# Designing a minibinder against a bacterial DUF3368 domain-containing protein

The target was a bacterial DUF3368 domain-containing protein.

Target sequence: MIIVSDSSPLISLSLISKLDLLTKIFSNIYIPAAVYNEITTPGKPYSKILSEFASGKTKSVKNKLSVSVLSKDLDNGEAEAIVLALENNIIRILIDEHKGRNIARANGLIPIGSLGILLRAKELKYIKEVKPYLDKLIQVKFRVSQSLYRKVLGYANELE

Starting binder sequence: MEKVERFLKELKEEDPEAYEELMRVFPGQPITEDLVKEFFILHFVNEPSEESNELFLKFLKER

This is the structural model for those sequences.
């Protein structure tokens, strides 16, 4: 299973020390050049870890015009992720932001979120419980509404 | 297979937009239990309706 990744899921999983889940679930991970530049911004706590993770995974988009068109509605990382996925016939895109997910879906892609990675990891038995990592995501300011928190734990069968 | 067919029938009745999205995401292939799980588990940022959420919770608990 191959995936193209936007910045937010990489940063979030890095901050909770679960970036390794991505290599366990997906056989290949492509990182657009704009995403690489964002996740390796100097002075960020995740920069060194994500620079090492991204080594050998960074890909350049060929269709620069399509990126320019999408960048009117999306940030450059999201636009490059969508175009890179389409160029390589990769249907899965790792992206958390709502507008980016909607545009990806409108282009026939399957958006996958960071919370979905935690749930899949438990289903595949790579983690024992979702709740500790979900709580860590909230501590690093990943936005999770109370309704979404309960839905995630419900799907994981971890509601008290 | 019967479990998935019942789920898809109920989903189409209760949340036709979610049904159409599921069918669009996996075109031209049989919908398996794993694909139903992939759709609902990995598509959380799209937050299914309360009807679809309850149907999926029932699906997860069904033997």
């Amino acid at each position: 299973m191959i995936i193209v990744s936007d910045s937010s899921p990489l940063i979030s999983l890095s901050l909770i020390s679960k970036l390794d889940l991505l290599t366990k679930i997906f056989s290949n991970i492509y990182i657009p050049a704009a995403v690489y530049n964002e996740i390796t911004t100097p002075g960020k706590p995740y920069s060194k870890i994500l620079s090492e993770f991204a080594s050998g995974k960074t890909k350049s988009v060929k269709n620069k015009l399509s990126v320019s068109v999408l960048s009117k509605d999306l940030d450059n990382g999201e636009a490059e992720a969508i175009v890179l996925a389409l160029e390589n016939n990769i249907i899965r895109i790792l992206i958390d932001e709502h507008k980016g997910r909607n545009i990806a879906r409108a282009n026939g892609l399957i958006p996958i979120g960071s919370l979905g990675i935690l749930l899949r990891a438990k289903e595949l038995k790579y983690i024992k419980e979702v709740k500790p990592y979900l709580d860590k995501l909230i501590q690093v300011k990943f936005r999770v509404s109370q309704s979404l928190y309960r839905k995630v734990l419900g799907y994981a069968n971890e509601l008290e | 297979m019967e479990k998935v067919e019942r789920f898809l029938k109920e989903l189409k009745e209760e949340d036709p937009e979610a049904y159409e999205e599921l069918m669009r995401v996996f075109p031209g292939q049989p919908i398996t239990e794993d694909l139903v799980k992939e759709f609902f588990i990995l598509h959380f940022v799209n937050e299914p309706s309360e009807e679809s959420n309850e149907l999926f919770l029932k699906f997860l608990k069904e033997r």

Every structure and effect described here was predicted by computation, and none was measured.

## Round 1: F44R

F44R, in the binder's third helix, was predicted to strengthen binding greatly. The phenylalanine had rested against target L119, L148, K151, V152 and Y155. Arginine left that patch, made a backbone hydrogen bond to target K151 and sat near the like-charged target R105.

That trade hardly explained the gain. However, binder V25 and H43 gained hydrogen bonds, the first to target R92 and the second to target R105 and P111, suggesting that the binder had settled differently. This design became the incumbent, the running best on which further substitutions were made.

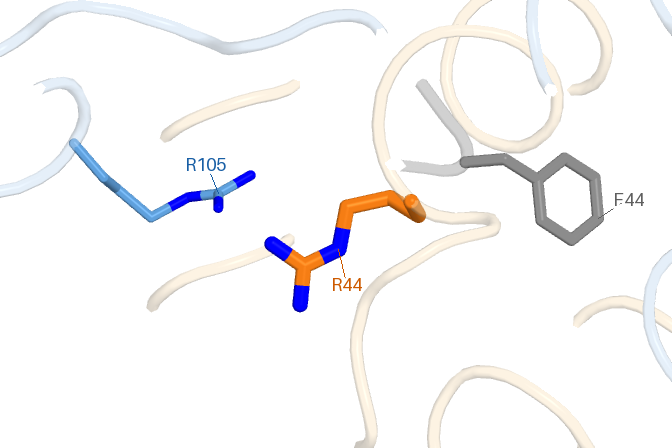
F44R near target R105, with the old binder laid onto the new pose, the old side chain in gray, the new in orange and the target in blue. In every panel, a dashed line is a polar contact in that particular model; the description keeps to bonds found in a majority of the models.

## Round 2: H43Y+N46Q

H43Y+N46Q outperformed the incumbent in silico. In helix 3, tyrosine kept the histidine's packing against target R92, I110 and I112, exchanging hydrogen bonds to target R105 and P111 for one to R92.

In the following loop, asparagine had leaned on target R101. The longer glutamine lay against target G113 and L115 and hydrogen-bonded to target D96 and the backbone of S114 and L115. An amide suits exposed backbone because it both donates and accepts hydrogen bonds. This round alone could not divide the credit, and both substitutions were carried forward.

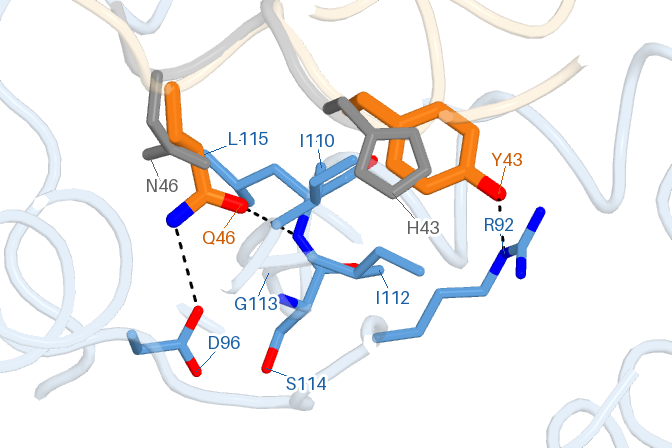
H43Y+N46Q among target R92, D96, I110 and I112 through L115.

## Round 3: E38V

E38V, in helix 3, left predicted binding about the same. Valine still touched target R120 but could not keep the glutamate's salt bridge to it, which suggested that this charge pair contributed little. The incumbent stayed.

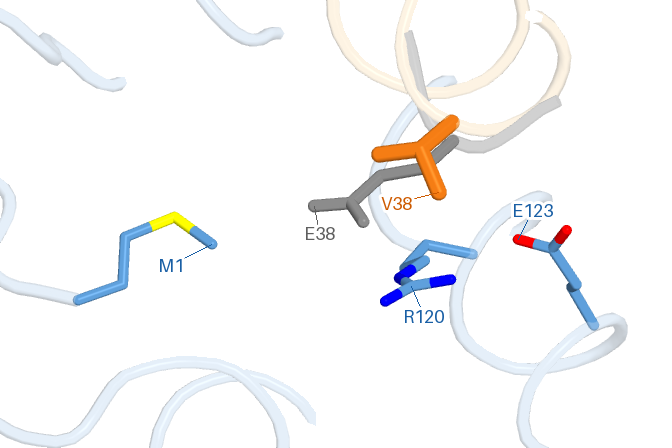
E38V beside target M1, R120 and E123.

## Round 4: F56V

F56V, in helix 4, was expected to hurt binding and was dropped. Both side chains met target Y155, but with valine, binder N53 lost its packing there and binder V45 left target L115. New contacts from binder L57 and L60 apparently did not compensate. A small branched side chain probably covered the tyrosine less well than an aromatic ring.

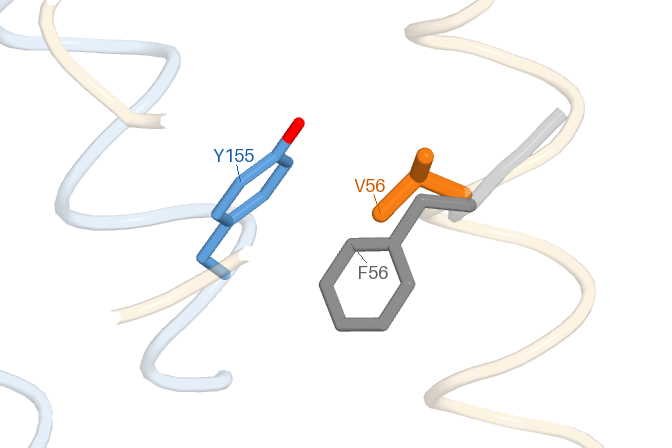
F56V beside target Y155.

## Round 5: E21Q

In helix 2, E21Q made no appreciable difference in silico. The glutamate had formed a salt bridge with target R105, whereas glutamine only grazed target R105 and I110. Surface salt bridges often gain little over leaving both charges in water, as may have been the case here. The binder kept E21.

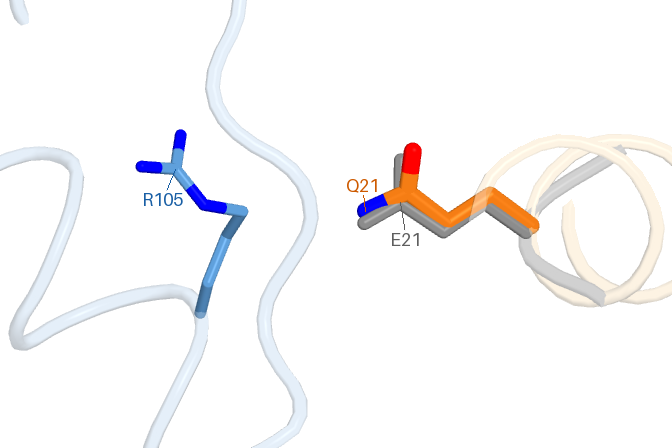
E21Q near target R105.

## Round 6: E38D

E38D was predicted to weaken binding and was not adopted. Aspartate preserved the packing and salt bridge with target R120 but lay near the negatively charged target E123. Binder L42 lost target I117, though that had also happened harmlessly with E38V. Aspartate's shorter reach and poor fit to helices offered a plausible reason for the decline.

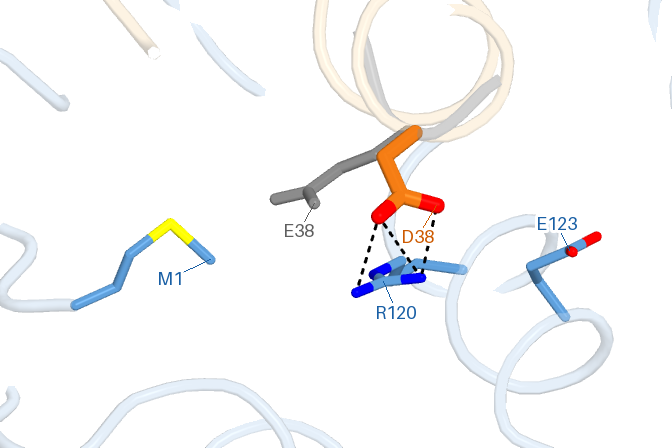
E38D with target M1, R120 and E123.

## Round 7: Y43W

Y43W made the design far less likely to bind, by the model. Tyrosine had hydrogen-bonded to target R92 and nestled against R92, I110 and I112. Tryptophan lay against target R105, I110 and P111 instead, with a backbone hydrogen bond to target R101.

In helix 2, binder R24 lost target G108 and I110, and binder V25 lost its backbone hydrogen bond to target R92. The larger ring seemed to have dislodged its neighbors, outweighing new contacts elsewhere. Y43 was retained.

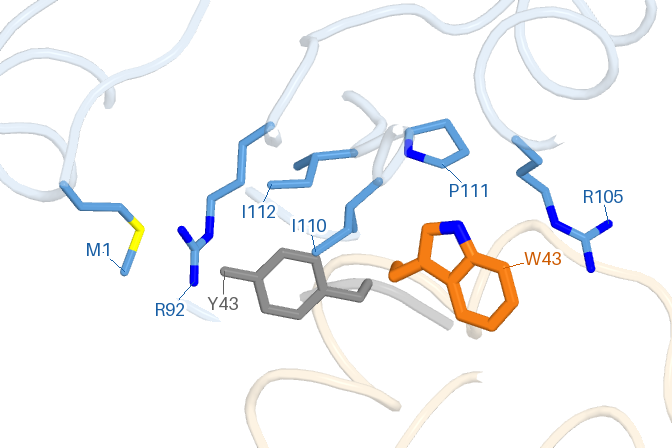
Y43W among target R92, R105, I110, P111 and I112.

## Round 8: E38P

E38P underperformed in silico and was set aside. Proline gave up the salt bridge and merely brushed target R120 and E123, while binder L42 lost target G116 and I117. Lacking a backbone amide hydrogen, proline may have distorted helix 3 a turn before that leucine.

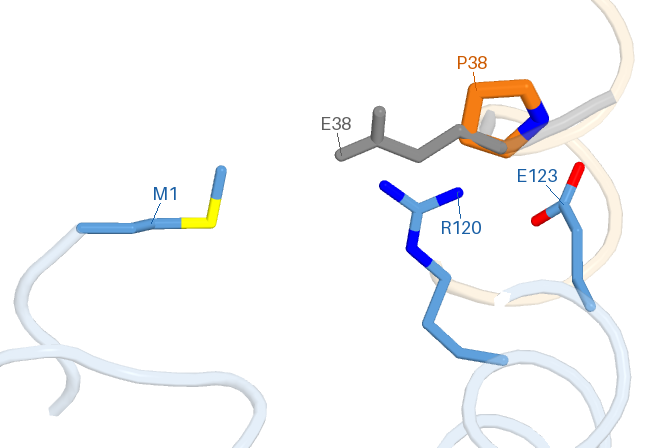
E38P near target M1, R120 and E123.

## Round 9: R44H+E47K

R44H+E47K was expected to reduce affinity. Histidine removed the arginine's positive charge from beside target R105 and made only glancing contact with target K151. In the binder's loop, E47 had formed salt bridges with target R101 and R105; lysine lost them and brought a like charge toward R105.

The charge reversal was the more obvious suspect, but neither substitution was tested alone. Neither was kept.

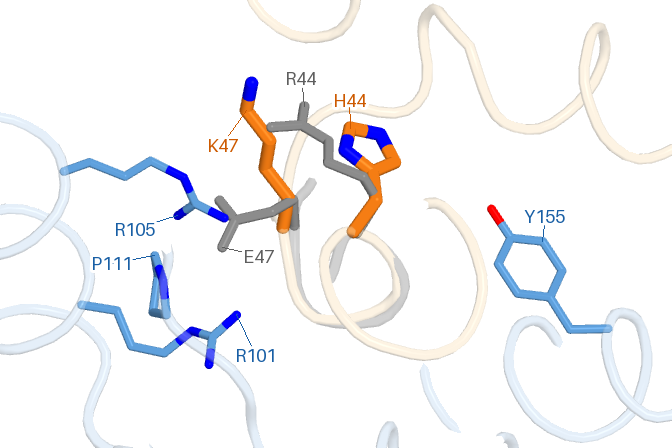
R44H+E47K with target R101, R105, P111 and Y155.

## Round 10: F56I

With F56I, binding was predicted to weaken. Isoleucine still reached target Y155, as binder L60 now did, but binder N53 lost its hydrogen bond to that tyrosine and its packing against target K151 and Y155. Valine had also disturbed N53, so the phenylalanine ring probably helped seat helix 4. F56 remained.

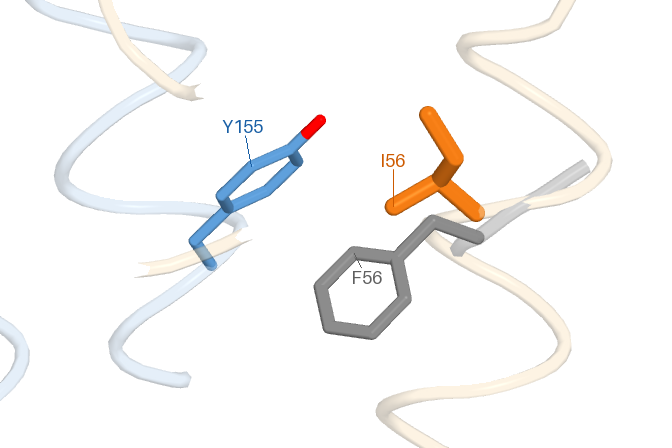
F56I beside target Y155.

## Round 11: R24K

R24K, in helix 2, performed about as well as the incumbent in silico and did not replace it. Lysine preserved the hydrogen bond to the backbone of target G108 and the contact with target I110, and also touched target I91. Either long, positive side chain seemed able to do this job.

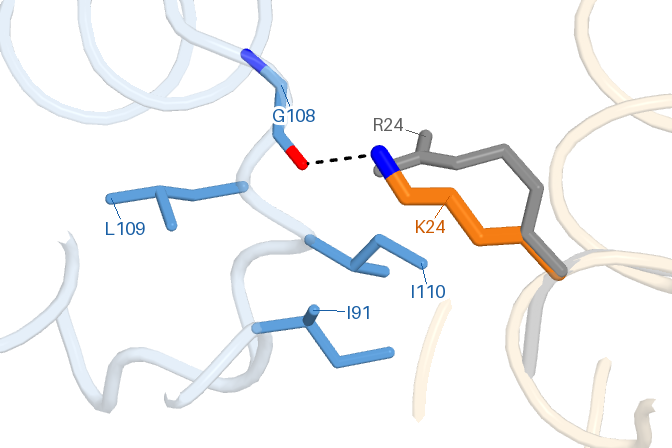
R24K near target I91, G108, L109 and I110.

## Round 12: Y43H

The reversion Y43H was expected neither to help nor to hurt. Like tyrosine, histidine fitted against target R92, I110 and I112, although its hydrogen bonds went to the backbone of target I110 and P111 rather than to R92.

Because this variant still carried Q46, it pointed to N46Q as the main source of the gain in round 2. The incumbent kept Y43.

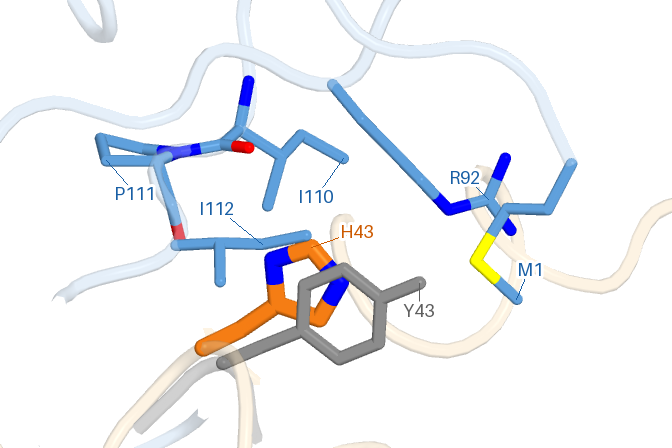
Y43H among target R92, I110, P111 and I112.

## Round 13: I41K

I41K, in helix 3, was expected to enhance affinity. Isoleucine had lain against target L119, R120 and E123, offering a nonpolar surface to a partly charged site. Lysine kept the L119 contact, reached target Y155 and formed a salt bridge with E123.

Its hydrocarbon stem and charged tip probably suited this boundary between hydrophobic and acidic surface. The variant became the incumbent, even though binder D34 now sat near the like-charged target E123.

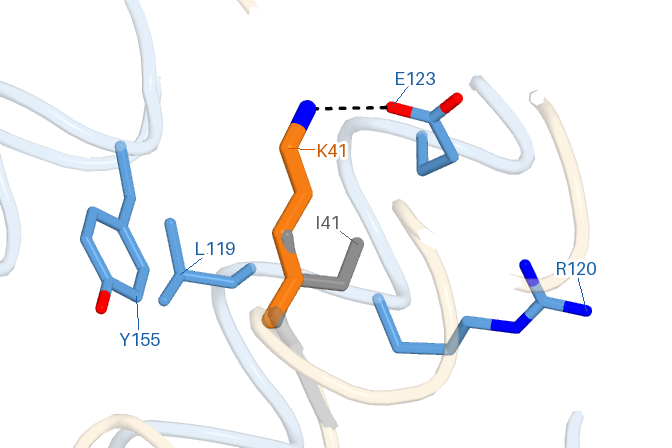
I41K with target L119, R120, E123 and Y155.

## Round 14: E38Q

Predicted binding was essentially unchanged by E38Q. Glutamine stayed against target R120 and replaced the salt bridge with a hydrogen bond. Together with E38V, this implied that binder position 38 did not need a negative charge. The incumbent stood.

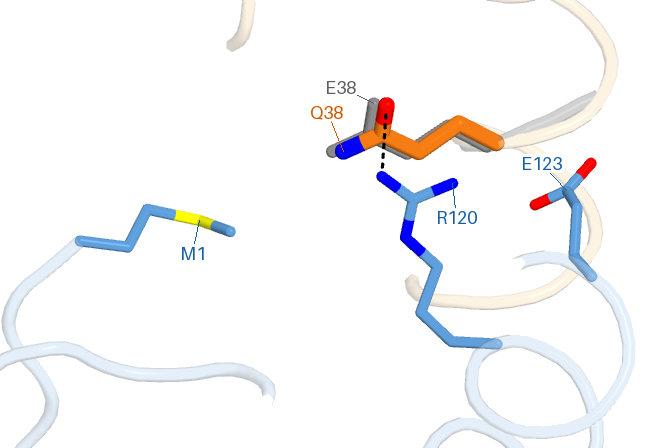
E38Q beside target M1, R120 and E123.

## Round 15: L42A

L42A, in helix 3, underperformed by a wide margin in silico and was discarded. Leucine had filled a site formed by target I112, G116, I117 and R120. The alanine variant could not be placed reliably on the target, so its contacts were unknown. A glycine leaves room on a helix surface for a partner's side chain, and alanine was probably too small to fill it.

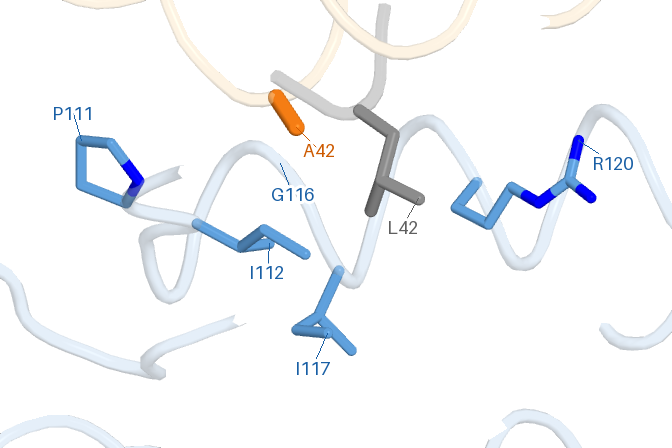
L42A with target P111, I112, G116, I117 and R120.

## Round 16: P48A

The loop substitution P48A left the design about as likely to bind, by the model. Proline had touched target H98, whereas alanine made a backbone hydrogen bond to target K151. Binder Q46 traded target D96 and G113 for R101 and L148, suggesting that the loop had more than one workable arrangement and that the D96 hydrogen bond was replaceable. P48 was kept.

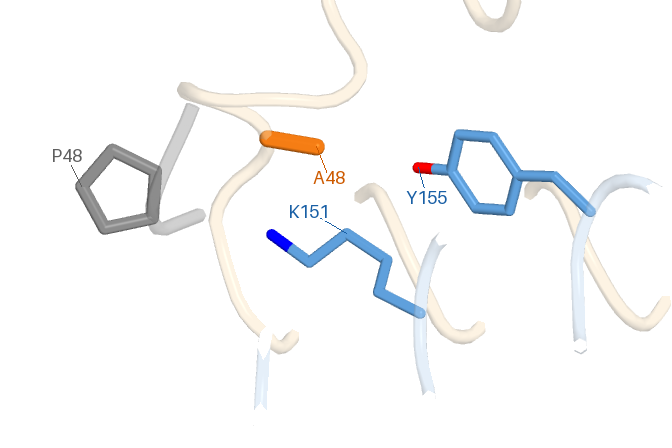
P48A near target K151 and Y155, with the old binder laid onto the new pose.

## Round 17: E38D

E38D, now made in the incumbent carrying K41, was predicted to weaken binding sharply. The salt bridge to target R120 survived, but packing against it did not. Binder R24 also lost target I110, and binder V25 its backbone hydrogen bond to target R92.

Aspartate was not close to target E123 this time, so repulsion could not account for both of its setbacks. An effect on the shape or seating of helix 3 fitted better. E38 stayed.

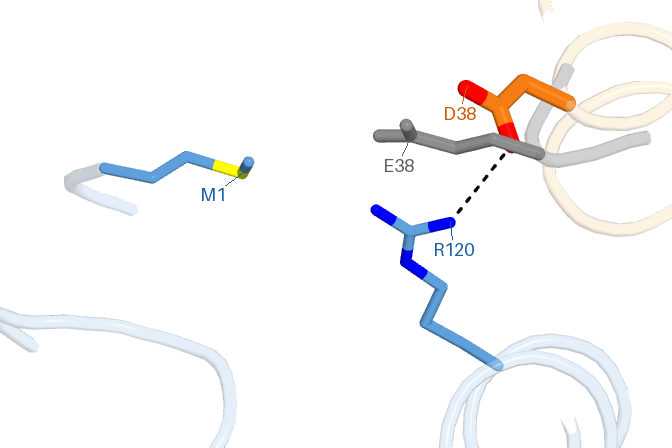
E38D beside target M1 and R120.

## Round 18: S52A

S52A, in helix 4, was expected to hurt binding severely and was rejected. Serine had made no consistent contact with the target, and the variant's bound position was uncertain, so contacts did not explain the result. The hydroxyl may have supported the binder's own structure near the loop, but that was conjecture.

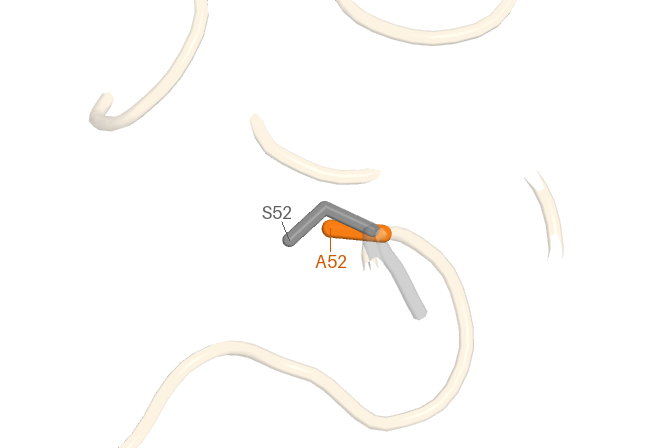
S52A, with the variant laid onto the earlier design's pose and no target residue near enough to draw.

## Round 19: V45D

V45D, at the end of helix 3, was expected to reduce affinity greatly. Valine had been tucked against target L115, L119, V152 and Y155, with a backbone hydrogen bond to target K151. No trustworthy complex emerged for the variant. Burying a carboxylate in that hydrophobic patch would probably cost too much lost hydration. The incumbent kept V45.

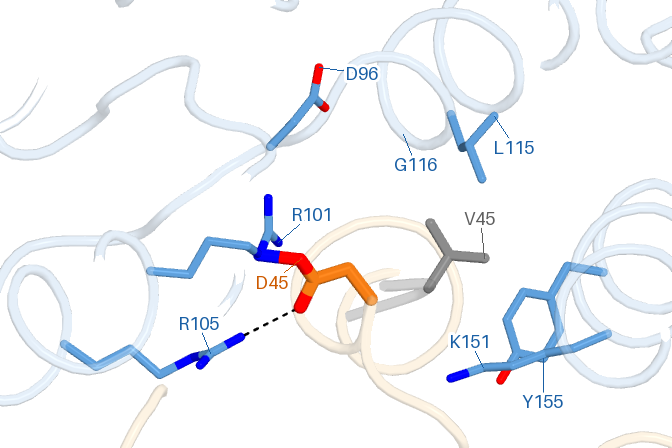
V45D with target D96, R101, R105, L115, G116, K151 and Y155.

## The best design and what the target wants

The best design came from round 13 and carried I41K+H43Y+F44R+N46Q. It far outperformed the starting binder in silico, and its interface was predicted with confidence.

Final binder sequence: MEKVERFLKELKEEDPEAYEELMRVFPGQPITEDLVKEFFKLYRVQEPSEESNELFLKFLKER

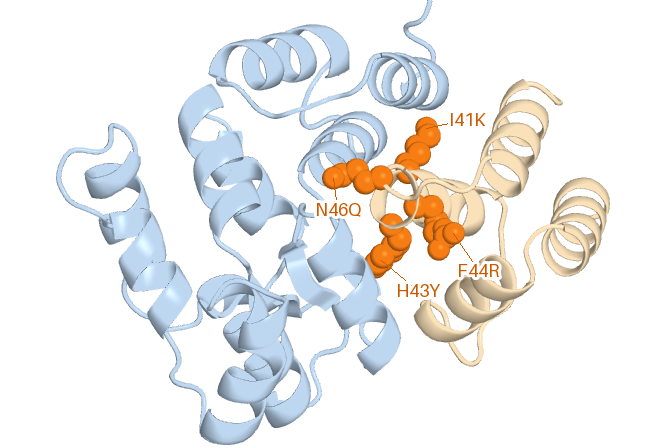
The final complex, with the target in pale blue, the binder in pale orange and the side chains of I41K+H43Y+F44R+N46Q as orange spheres.

The predictions favored an interface centered on binder helix 3 and its following loop, with hydrophobic anchors at L42, against target I112, G116 and I117, and V45, against target L115, L119, V152 and Y155. Around these, they favored lysine at binder position 41 for target E123, glutamine at 46 for the target backbone at S114 and L115, and tyrosine or histidine at 43 for target R92, I110 and I112. Arginine was much preferred to phenylalanine at 44, perhaps through how the binder settled. Binder F56 suited target Y155, and binder E47 appeared to suit target R101 and R105, though it was never varied alone.

The binder tolerated glutamine at 21, lysine at 24, valine or glutamine at 38 and alanine at 48, without predicted gain. The predictions argued against proline at 38, valine or isoleucine at 56, and R44H+E47K. They argued most strongly against aspartate at 38 or 45, tryptophan at 43, and alanine in place of L42 or S52.